A protein surface crowded with charged groups is well satisfied by water, and a binder must compensate for the hydrogen bonds it displaces. This was the problem posed by an OsmC family protein from Caldalkalibacillus thermarum, where a glutamate-rich stretch of strands and helix offered only scattered nonpolar groups to a nanobody. All structures and binding effects described here came from computation rather than experiment.

Target sequence: MKETLTYRAKENGFIINLPYGELHVSGDAQYGFRPYQLLVSAVAVCSGGVLRKILHKQRIKIDDIALSAEVTRREEGAQEIEKIHIHFKITGKNLSEQKIEKALALTRKHCSMVQSVKDSIEISESYELIDPEEN

Starting nanobody: EVQLVESGGGLVQPGGSLRLSCAASGRFNFGVTMGWFRQAPGKGRELVASISLFNDKTYYPDSVEGRFTISRDNAKRMVYLQMNSLRAEDTAVYYCAAGVYIYGKPKYKYWGQGTQVTVSS

A model of the two together, with the target as the first chain:
């Protein structure tokens, strides 16, 4: 499948109109979303969405999935992303560690964004299980 | 697959210091907390330090608090245990471990092979 995305320059960055809305991208955070944060967001949210879909298909009931991503960039040169660590906070009653870990392994295999970058960016995952009554 | 390799053990006199290192390798899945444990001959395995990989919060039992310091270097994928003012009772095999939080409780799932620390005159 082939798709063309067309961007227009603006004074301090670029803009595109996507179905959900306008996306402003700039190396300067005052004028748009920074490119590296968009790349990290794509990897993290794709992983979260795939995990949620897998848990649903396996009839594992959860109340919430919250994500955080720790990003490591090279300090010199192009400052390319070297590592992304995704932490999953999974809220739900009586969740099985074994089933969650299996679902996370499947998530890695099926996340298109992780698979797109896995040979150039080190991707790692962690999780914790949270009791919904604790919050 | 997670692999943890300890180093830095050895023989030291009472009052001395050692720095243990733990190198993490492989695709580091499912770990959210790192800890150092020790096991003296004839005794159970005892947690001596832990650190959260998300907020760097640390914990030490009373037996080592003020003498031991856990730290990490994310860029090098290293966790360290600085041991000062060593005593004979600190003699043990020291293990690096990685774990997850299950309903607020750490469960350590990955273990290194251990490094011997001996405190003797």
């Amino acid at each position: 499948m082939k798709e063309t995305l067309t961007y227009r320059a603006k004074e301090n960055g670029f803009i595109i109109n996507l179905p959900y809305g306008e996306l402003h991208v700039s190396g300067d955070a005052q004028y748009g979303f920074r490119p590296y944060q968009l790349l990290v967001s794509a990897v993290a949210v794709c992983s979260g969405g795939v995990l949620r879909k897998i848990l649903h298909k396996q009839r594992i009931k959860i109340d919430d999935i919250a994500l955080s991503a720790e990003v490591t960039r090279r300090e010199e040169g192009a400052q390319e992303i070297e590592k992304i660590h995704i932490h999953f906070k999974i809220t739900g009653k009586n969740l099985s560690e074994q089933k969650i870990e299996k679902a996370l392994a499947l998530t890695r295999k099926h996340c298109s964004m992780v698979q797109s970058v896995k040979d150039s960016i080190e991707i790692s995952e962690s999780y914790e299980l949270i009791d919904p009554e604790e919050n | 697959e997670v692999q943890l390799v300890e180093s830095g053990g050895g023989l030291v006199q009472p009052g001395g210091s050692l720095r243990l290192s733990c190198a993490a390798s492989g695709r580091f899945n499912f770990g959210v907390t790192m800890g150092w444990f020790r096991q003296a001959p004839g005794k159970g395995r005892e947690l001596v330090a832990s650190i959260s990989l998300f907020n760097d919060k640390t914990y030490y039992p009373d037996s080592v608090e003020g003498r031991f310091t856990i730290s990490r270097d994310n860029a090098k994928r290293m966790v360290y245990l600085q041991m000062n003012s060593l005593r004979a009772e600190d003699t043990a095999v020291y293990y690096c471990a990685a774990g997850v939080y299950i309903y607020g409780k750490p469960k350590y799932k990955y273990w290194g092979q251990g490094t011997q620390v001996t405190v003797s005159s």

Residues are numbered sequentially along each chain, without an antibody numbering scheme. At the outset, the nanobody's CDR1 and CDR3 formed backbone hydrogen bonds with target strand residues Glu125 and Leu129, while two CDR3 lysines paired with helical glutamates. Each mutant was made from, and compared with, the best nanobody so far, called the template.

The CDR1 replacement F28G ranked worse. Phe28 had only grazed target Glu125, yet the glycine mutant had no reliable binding pose. So small a contact did not explain the result, and the template was kept.

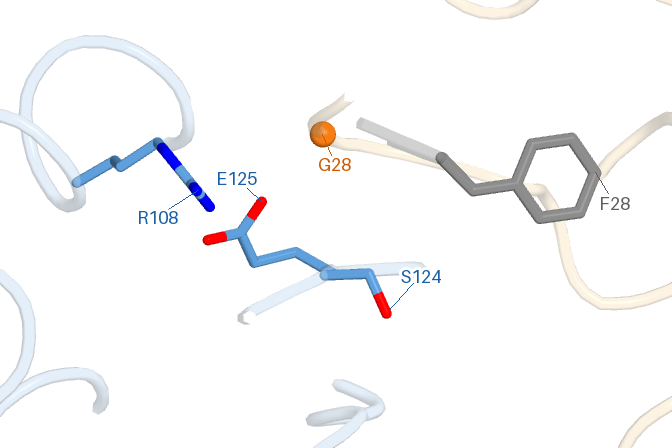
F28G, laid onto the template's pose near target Arg108, Ser124 and Glu125, with the old side chain gray, the new one orange and target residues blue. Only one of the repeated predictions is pictured each time, with dashes for its possible hydrogen bonds; the text follows the consensus of the predictions, so the two can differ.

K107R, in CDR3, left the ranking about the same. Lys107 had both packed against target Glu97 and formed a salt bridge with it; arginine kept only the bridge. Either cation apparently suited this carboxylate, and the lysine stayed.

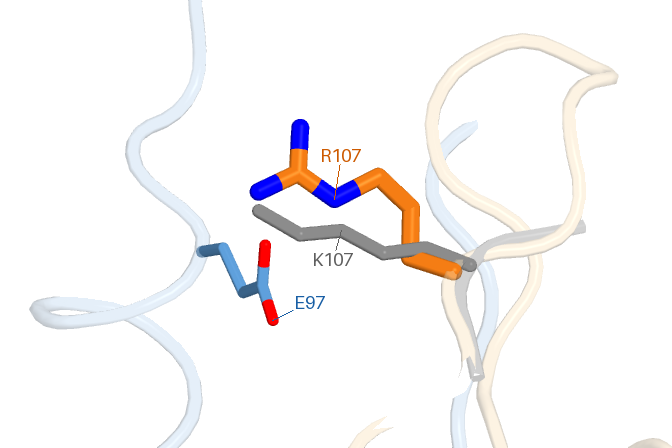
K107R beside target Glu97.

The combination of R27G, F30W, F54K and V100F also ranked level with the template and was not adopted. Gly27 removed a positive charge near target Arg108, and Phe100 added packing on target Ser126. In CDR2, Lys54 gave up target His87 for a salt bridge to Glu128, but lay near the like charge of Lys89. The pose shifted: Trp30 rested on target Glu70, abandoning Phe30's contacts with Glu101, Leu104, Glu125 and Tyr127. Gains and losses seemed to cancel.

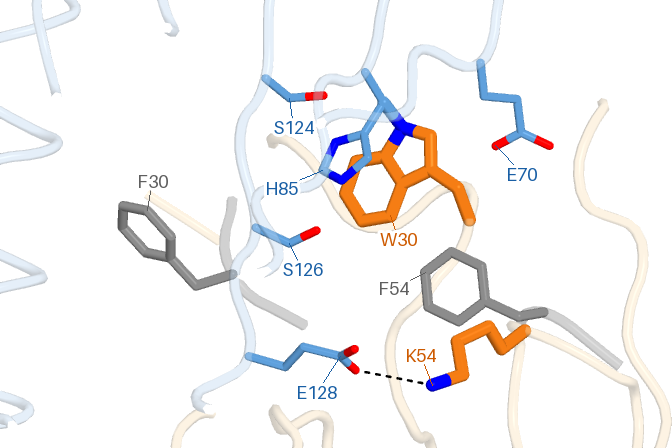
F30W and F54K, with the old binder laid onto the new pose, near target Glu70, His85, Ser124, Ser126 and Glu128.

A mutant carrying N29A, G31Y, F54L and Y103V was predicted to bind more weakly, and was discarded. It could not be placed with confidence. Asn29 and Gly31 had made marginal contacts, and Phe54 had packed on target His87. Tyr103 of CDR3 had done much more, hydrogen-bonding to the backbone of target loop residues Gly92, Asn94 and Leu95 and packing on Leu129, Ile130 and Asp131. Valine lacks that reach and polarity, making it a plausible but unproven cause.

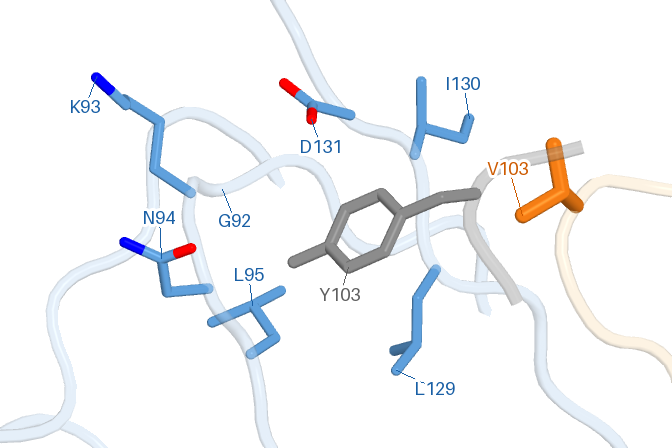
Y103V near target Gly92 to Leu95 and Leu129 to Asp131.

Together, N29L and Y101I ranked better and gave a new template. Leu29, like the asparagine before it, only brushed the target strand around Glu125. Ile101 preserved the tyrosine's backbone hydrogen bond to target Leu129, which requires no particular side chain. The contacts left the gain unexplained.

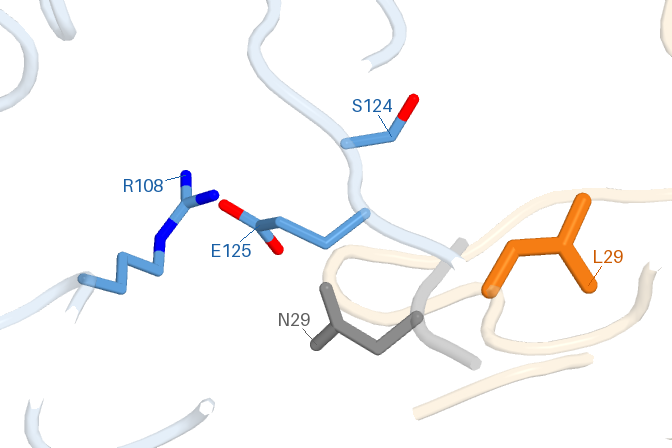
N29L near target Arg108, Ser124 and Glu125.

With F30M and V100P, predicted binding became tighter, and both were carried forward. Phe30 had packed on target Glu101 and Tyr127, whereas Met30 lay against His85 and bonded to the Glu125 backbone. The nanobody's Leu29 now packed on target Glu101 and Glu125, its Phe28 reached Ala105, and its Arg27 no longer lay close to Arg108. Pro100 retained the valine's packing on target Tyr127. The rearrangement suggested a better-seated CDR1, though neither replacement could be credited alone.

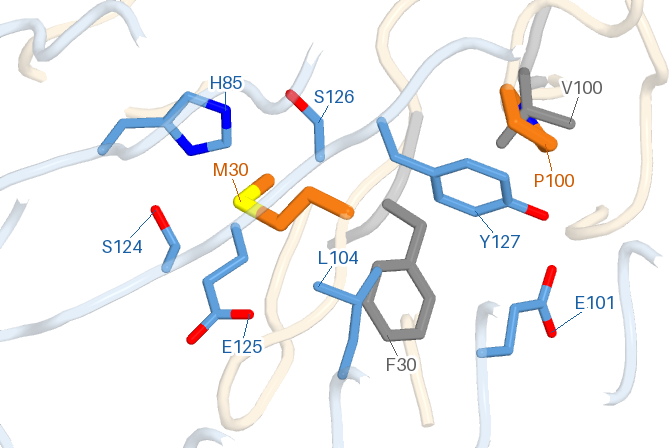
F30M and V100P among target His85, Glu101, Leu104 and Ser124 to Tyr127.

On this template, F28G ranked better and was retained. Phe28 had by now been packing on target Leu104, Ala105, Arg108 and Glu125. Glycine surrendered that packing but kept the backbone bond to Glu125 and added one to target Ile123. The nanobody's Leu29 and Arg77 gained hydrogen bonds to target Glu125 and Ser124, respectively, although Arg27 again approached Arg108. Glycine may have let the remodelled loop fit the strand more closely. Since the same replacement had harmed the starting design, its value evidently depended on the surrounding sequence.

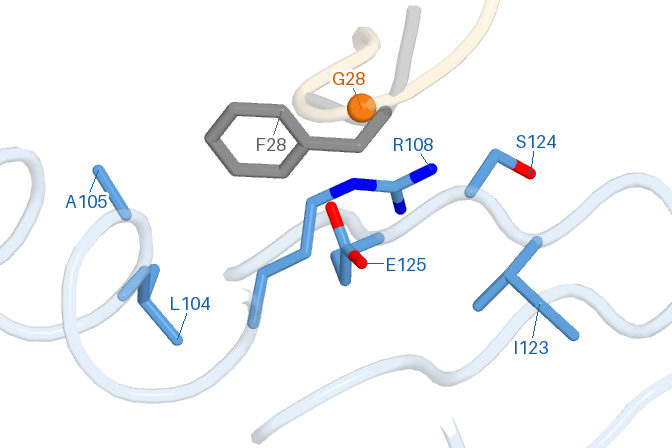
F28G near target Leu104, Ala105, Arg108 and Ile123 to Glu125.

The CDR1 pair G31P and V32S was predicted to bind more tightly and entered the template. Ser32 exchanged the valine's packing on target His87 for a hydrogen bond to the Tyr127 backbone, a good use of a small hydroxyl beside a strand. Pro31 touched target Ser126 as lightly as glycine had, but may have stiffened the loop. The nanobody's Arg27 lost its unfavorable proximity to target Arg108, and Gly28 lost both backbone bonds, which were thus dispensable here.

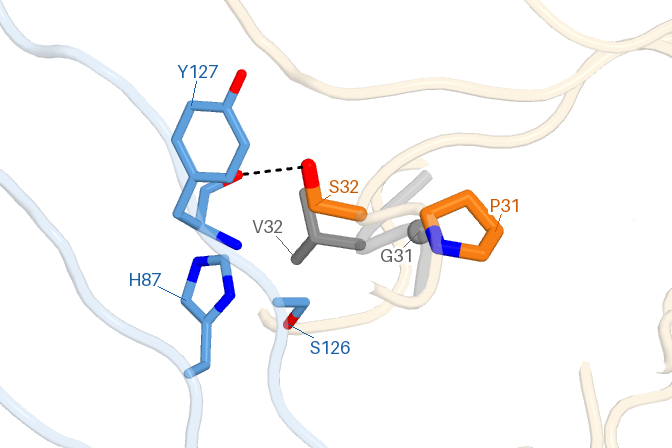
V32S and G31P near target His87, Ser126 and Tyr127.

Combining M34V, F54N, D56G and K107R produced a mutant that ranked better and became the template. Phe54 had packed on target His85 and His87; Asn54 kept the His87 contact and hydrogen-bonded to Ser68. Nanobody positions 34 and 56 had no persistent target contact before or after, and Arg107 preserved the salt bridge to target Glu97. Because K107R had earlier been neutral, the amide's fit to this polar patch was a reasonable explanation, though it was never isolated.

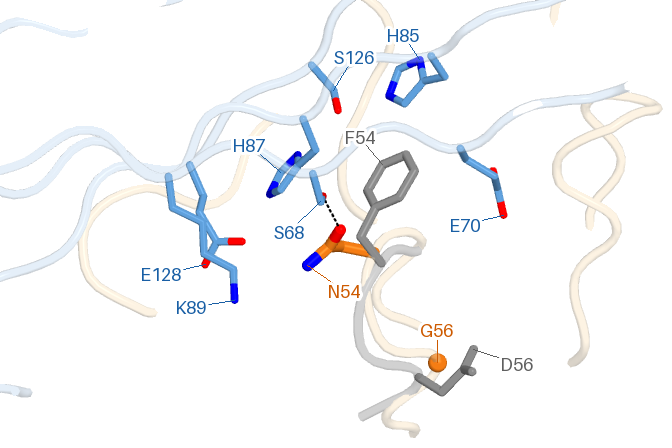
F54N and D56G near target Ser68, Glu70, His85, His87, Lys89, Ser126 and Glu128.

T33V in CDR1 with P106T in CDR3 made no appreciable difference, and the template stood. Neither position steadily touched the target in either form. Elsewhere in the nanobody, Gly28 regained its backbone bond to target Glu125, while Leu29 lost packing on Leu104 and Glu125, apparently an even trade.

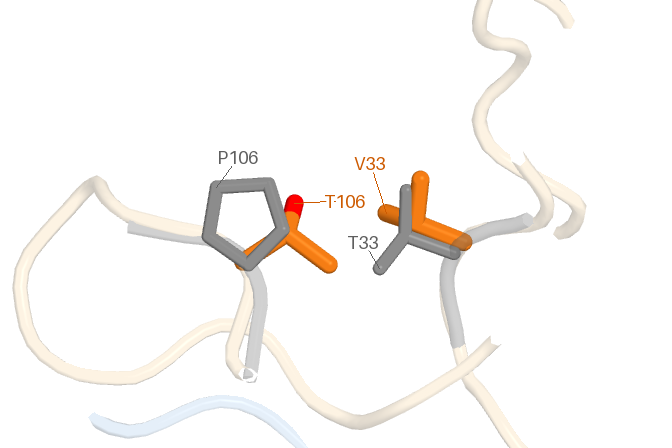
T33V and P106T, with no target residue close enough to be drawn.

The mutant with L29F, P31G, I102V and R107K ranked far worse and was dropped. Phe29 picked up target Ala105 but lost Tyr127, and Val102, one carbon shorter than isoleucine, lost Tyr127 as well. Gly31 still barely met target Ser126. Lys107 failed to bridge to target Glu97, although lysine had done so in earlier templates, and framework Ala75 lost its hydrogen bond to target Lys83. Poorer enclosure of the target tyrosine probably contributed, but the blame could not be apportioned.

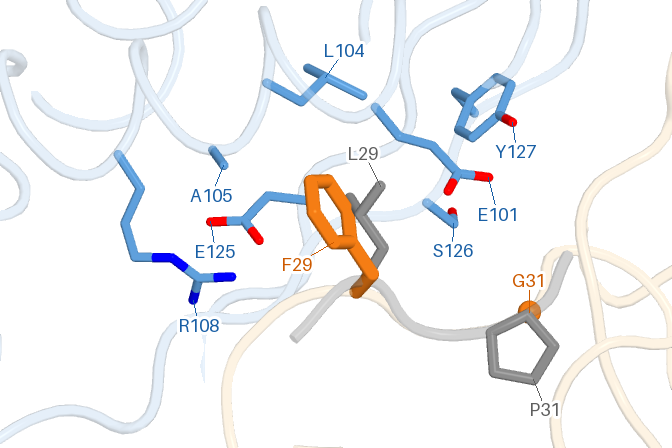
L29F and P31G near target Glu101, Leu104, Ala105, Arg108 and Glu125 to Tyr127.

Predicted binding was far weaker with Y103Q and K109N, so neither was kept. No dependable pose emerged. Glutamine can form hydrogen bonds but lacks the ring that Tyr103 had laid against target Leu129 to Asp131, and neutral asparagine could not reproduce Lys109's salt bridges to target Glu97 and Glu101. Either loss may have been responsible.

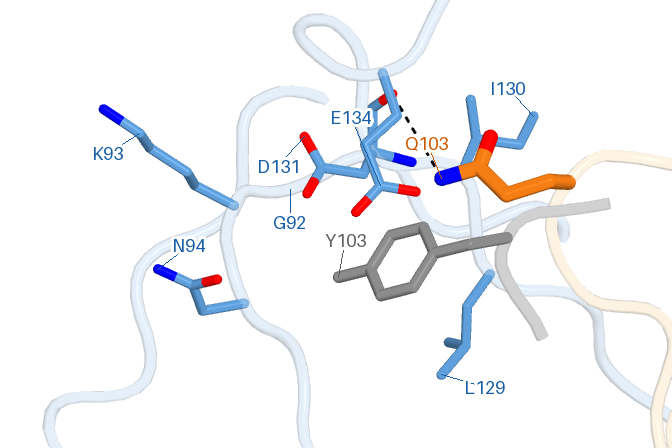
Y103Q near target Gly92 to Asn94, Leu129 to Asp131 and Glu134.

T33V combined with the CDR2 replacement N55D ranked about the same and was set aside. Neither the old nor the new residues held a target contact, consistent with the lack of effect.

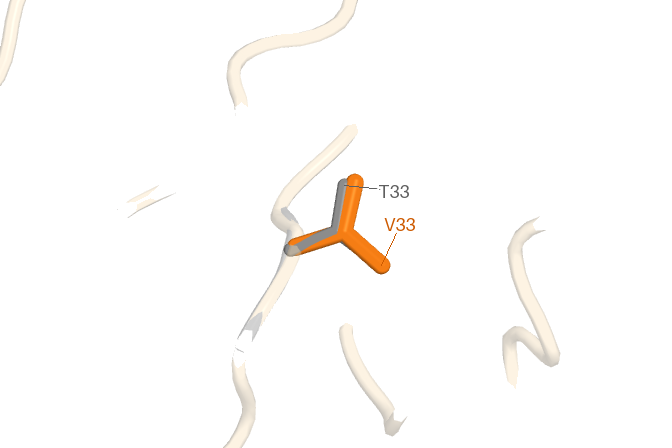
T33V, with no target residue near enough to be shown.

For S52K and N55D, the ranking was likewise essentially unchanged, as was the template. Both introduced charges into CDR2, but at positions that found no steady partner on the target before or after.

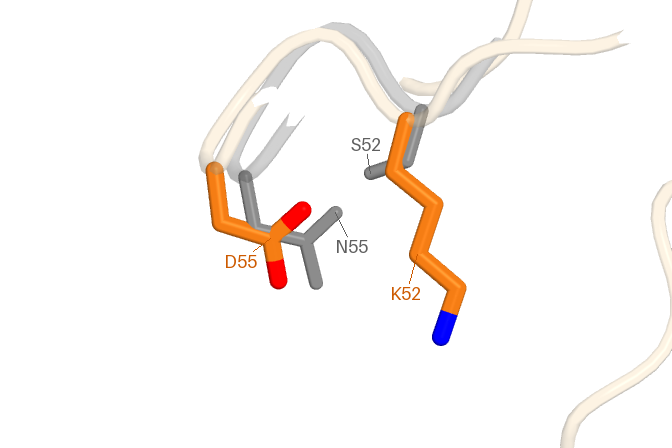
S52K and N55D, with no target residue within drawing distance.

The adjacent CDR3 replacements I102Y and Y103S ranked far worse and were rejected. The mutant had no convincing pose. Ile102 had fitted against target Glu97, Tyr127 and Leu129, where tyrosine may have been too bulky, while serine was probably too short to take over Tyr103's bonds to the target loop. A tyrosine one position earlier did not compensate.

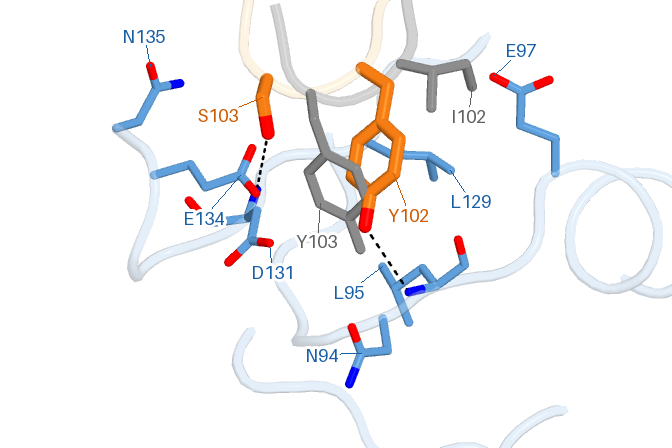
Y103S and I102Y near target Asn94, Leu95, Glu97, Leu129, Asp131, Glu134 and Asn135.

The best design was therefore the template completed by M34V, F54N, D56G and K107R, which also carried F28G, N29L, F30M, G31P, V32S, V100P and Y101I. It ranked far better than the starting nanobody, and its interface was predicted with confidence.

Final nanobody: EVQLVESGGGLVQPGGSLRLSCAASGRGLMPSTVGWFRQAPGKGRELVASISLNNGKTYYPDSVEGRFTISRDNAKRMVYLQMNSLRAEDTAVYYCAAGPIIYGKPRYKYWGQGTQVTVSS

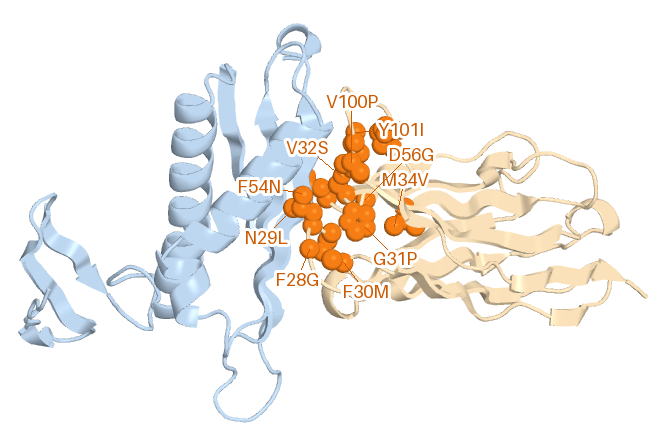
The whole final complex, with the target pale blue, the binder pale orange and side chains that differ from the start as orange spheres.

The predictions favored a binder that hydrogen-bonded to the target backbone at Glu125, Tyr127 and Leu129, through Met30, Ser32, Ile101 and Tyr103. They favored aliphatic side chains around target Tyr127, supplied by Leu29, Pro100 and Ile102, and a tyrosine at binder position 103 to reach the loop from Gly92 to Leu95. Target Glu97 and Glu101 were matched by cations at binder positions 107 and 109. On the neighboring strands, the binder's Asn54, Asn74, Ala75 and Arg77 made polar contacts with target Ser68, Glu70, Lys83 and Glu122, respectively, and glycine suited binder position 28 once CDR1 had been remodelled.

The computed results argued against loosening the packing around target Tyr127, removing the binder's charge at 109 or replacing its Tyr103, whose loss always accompanied an uncertain pose, although each of these was tested only alongside other changes. The replacements tried at binder positions 33, 52, 55 and 106, which lacked steady target contacts, offered no predicted benefit.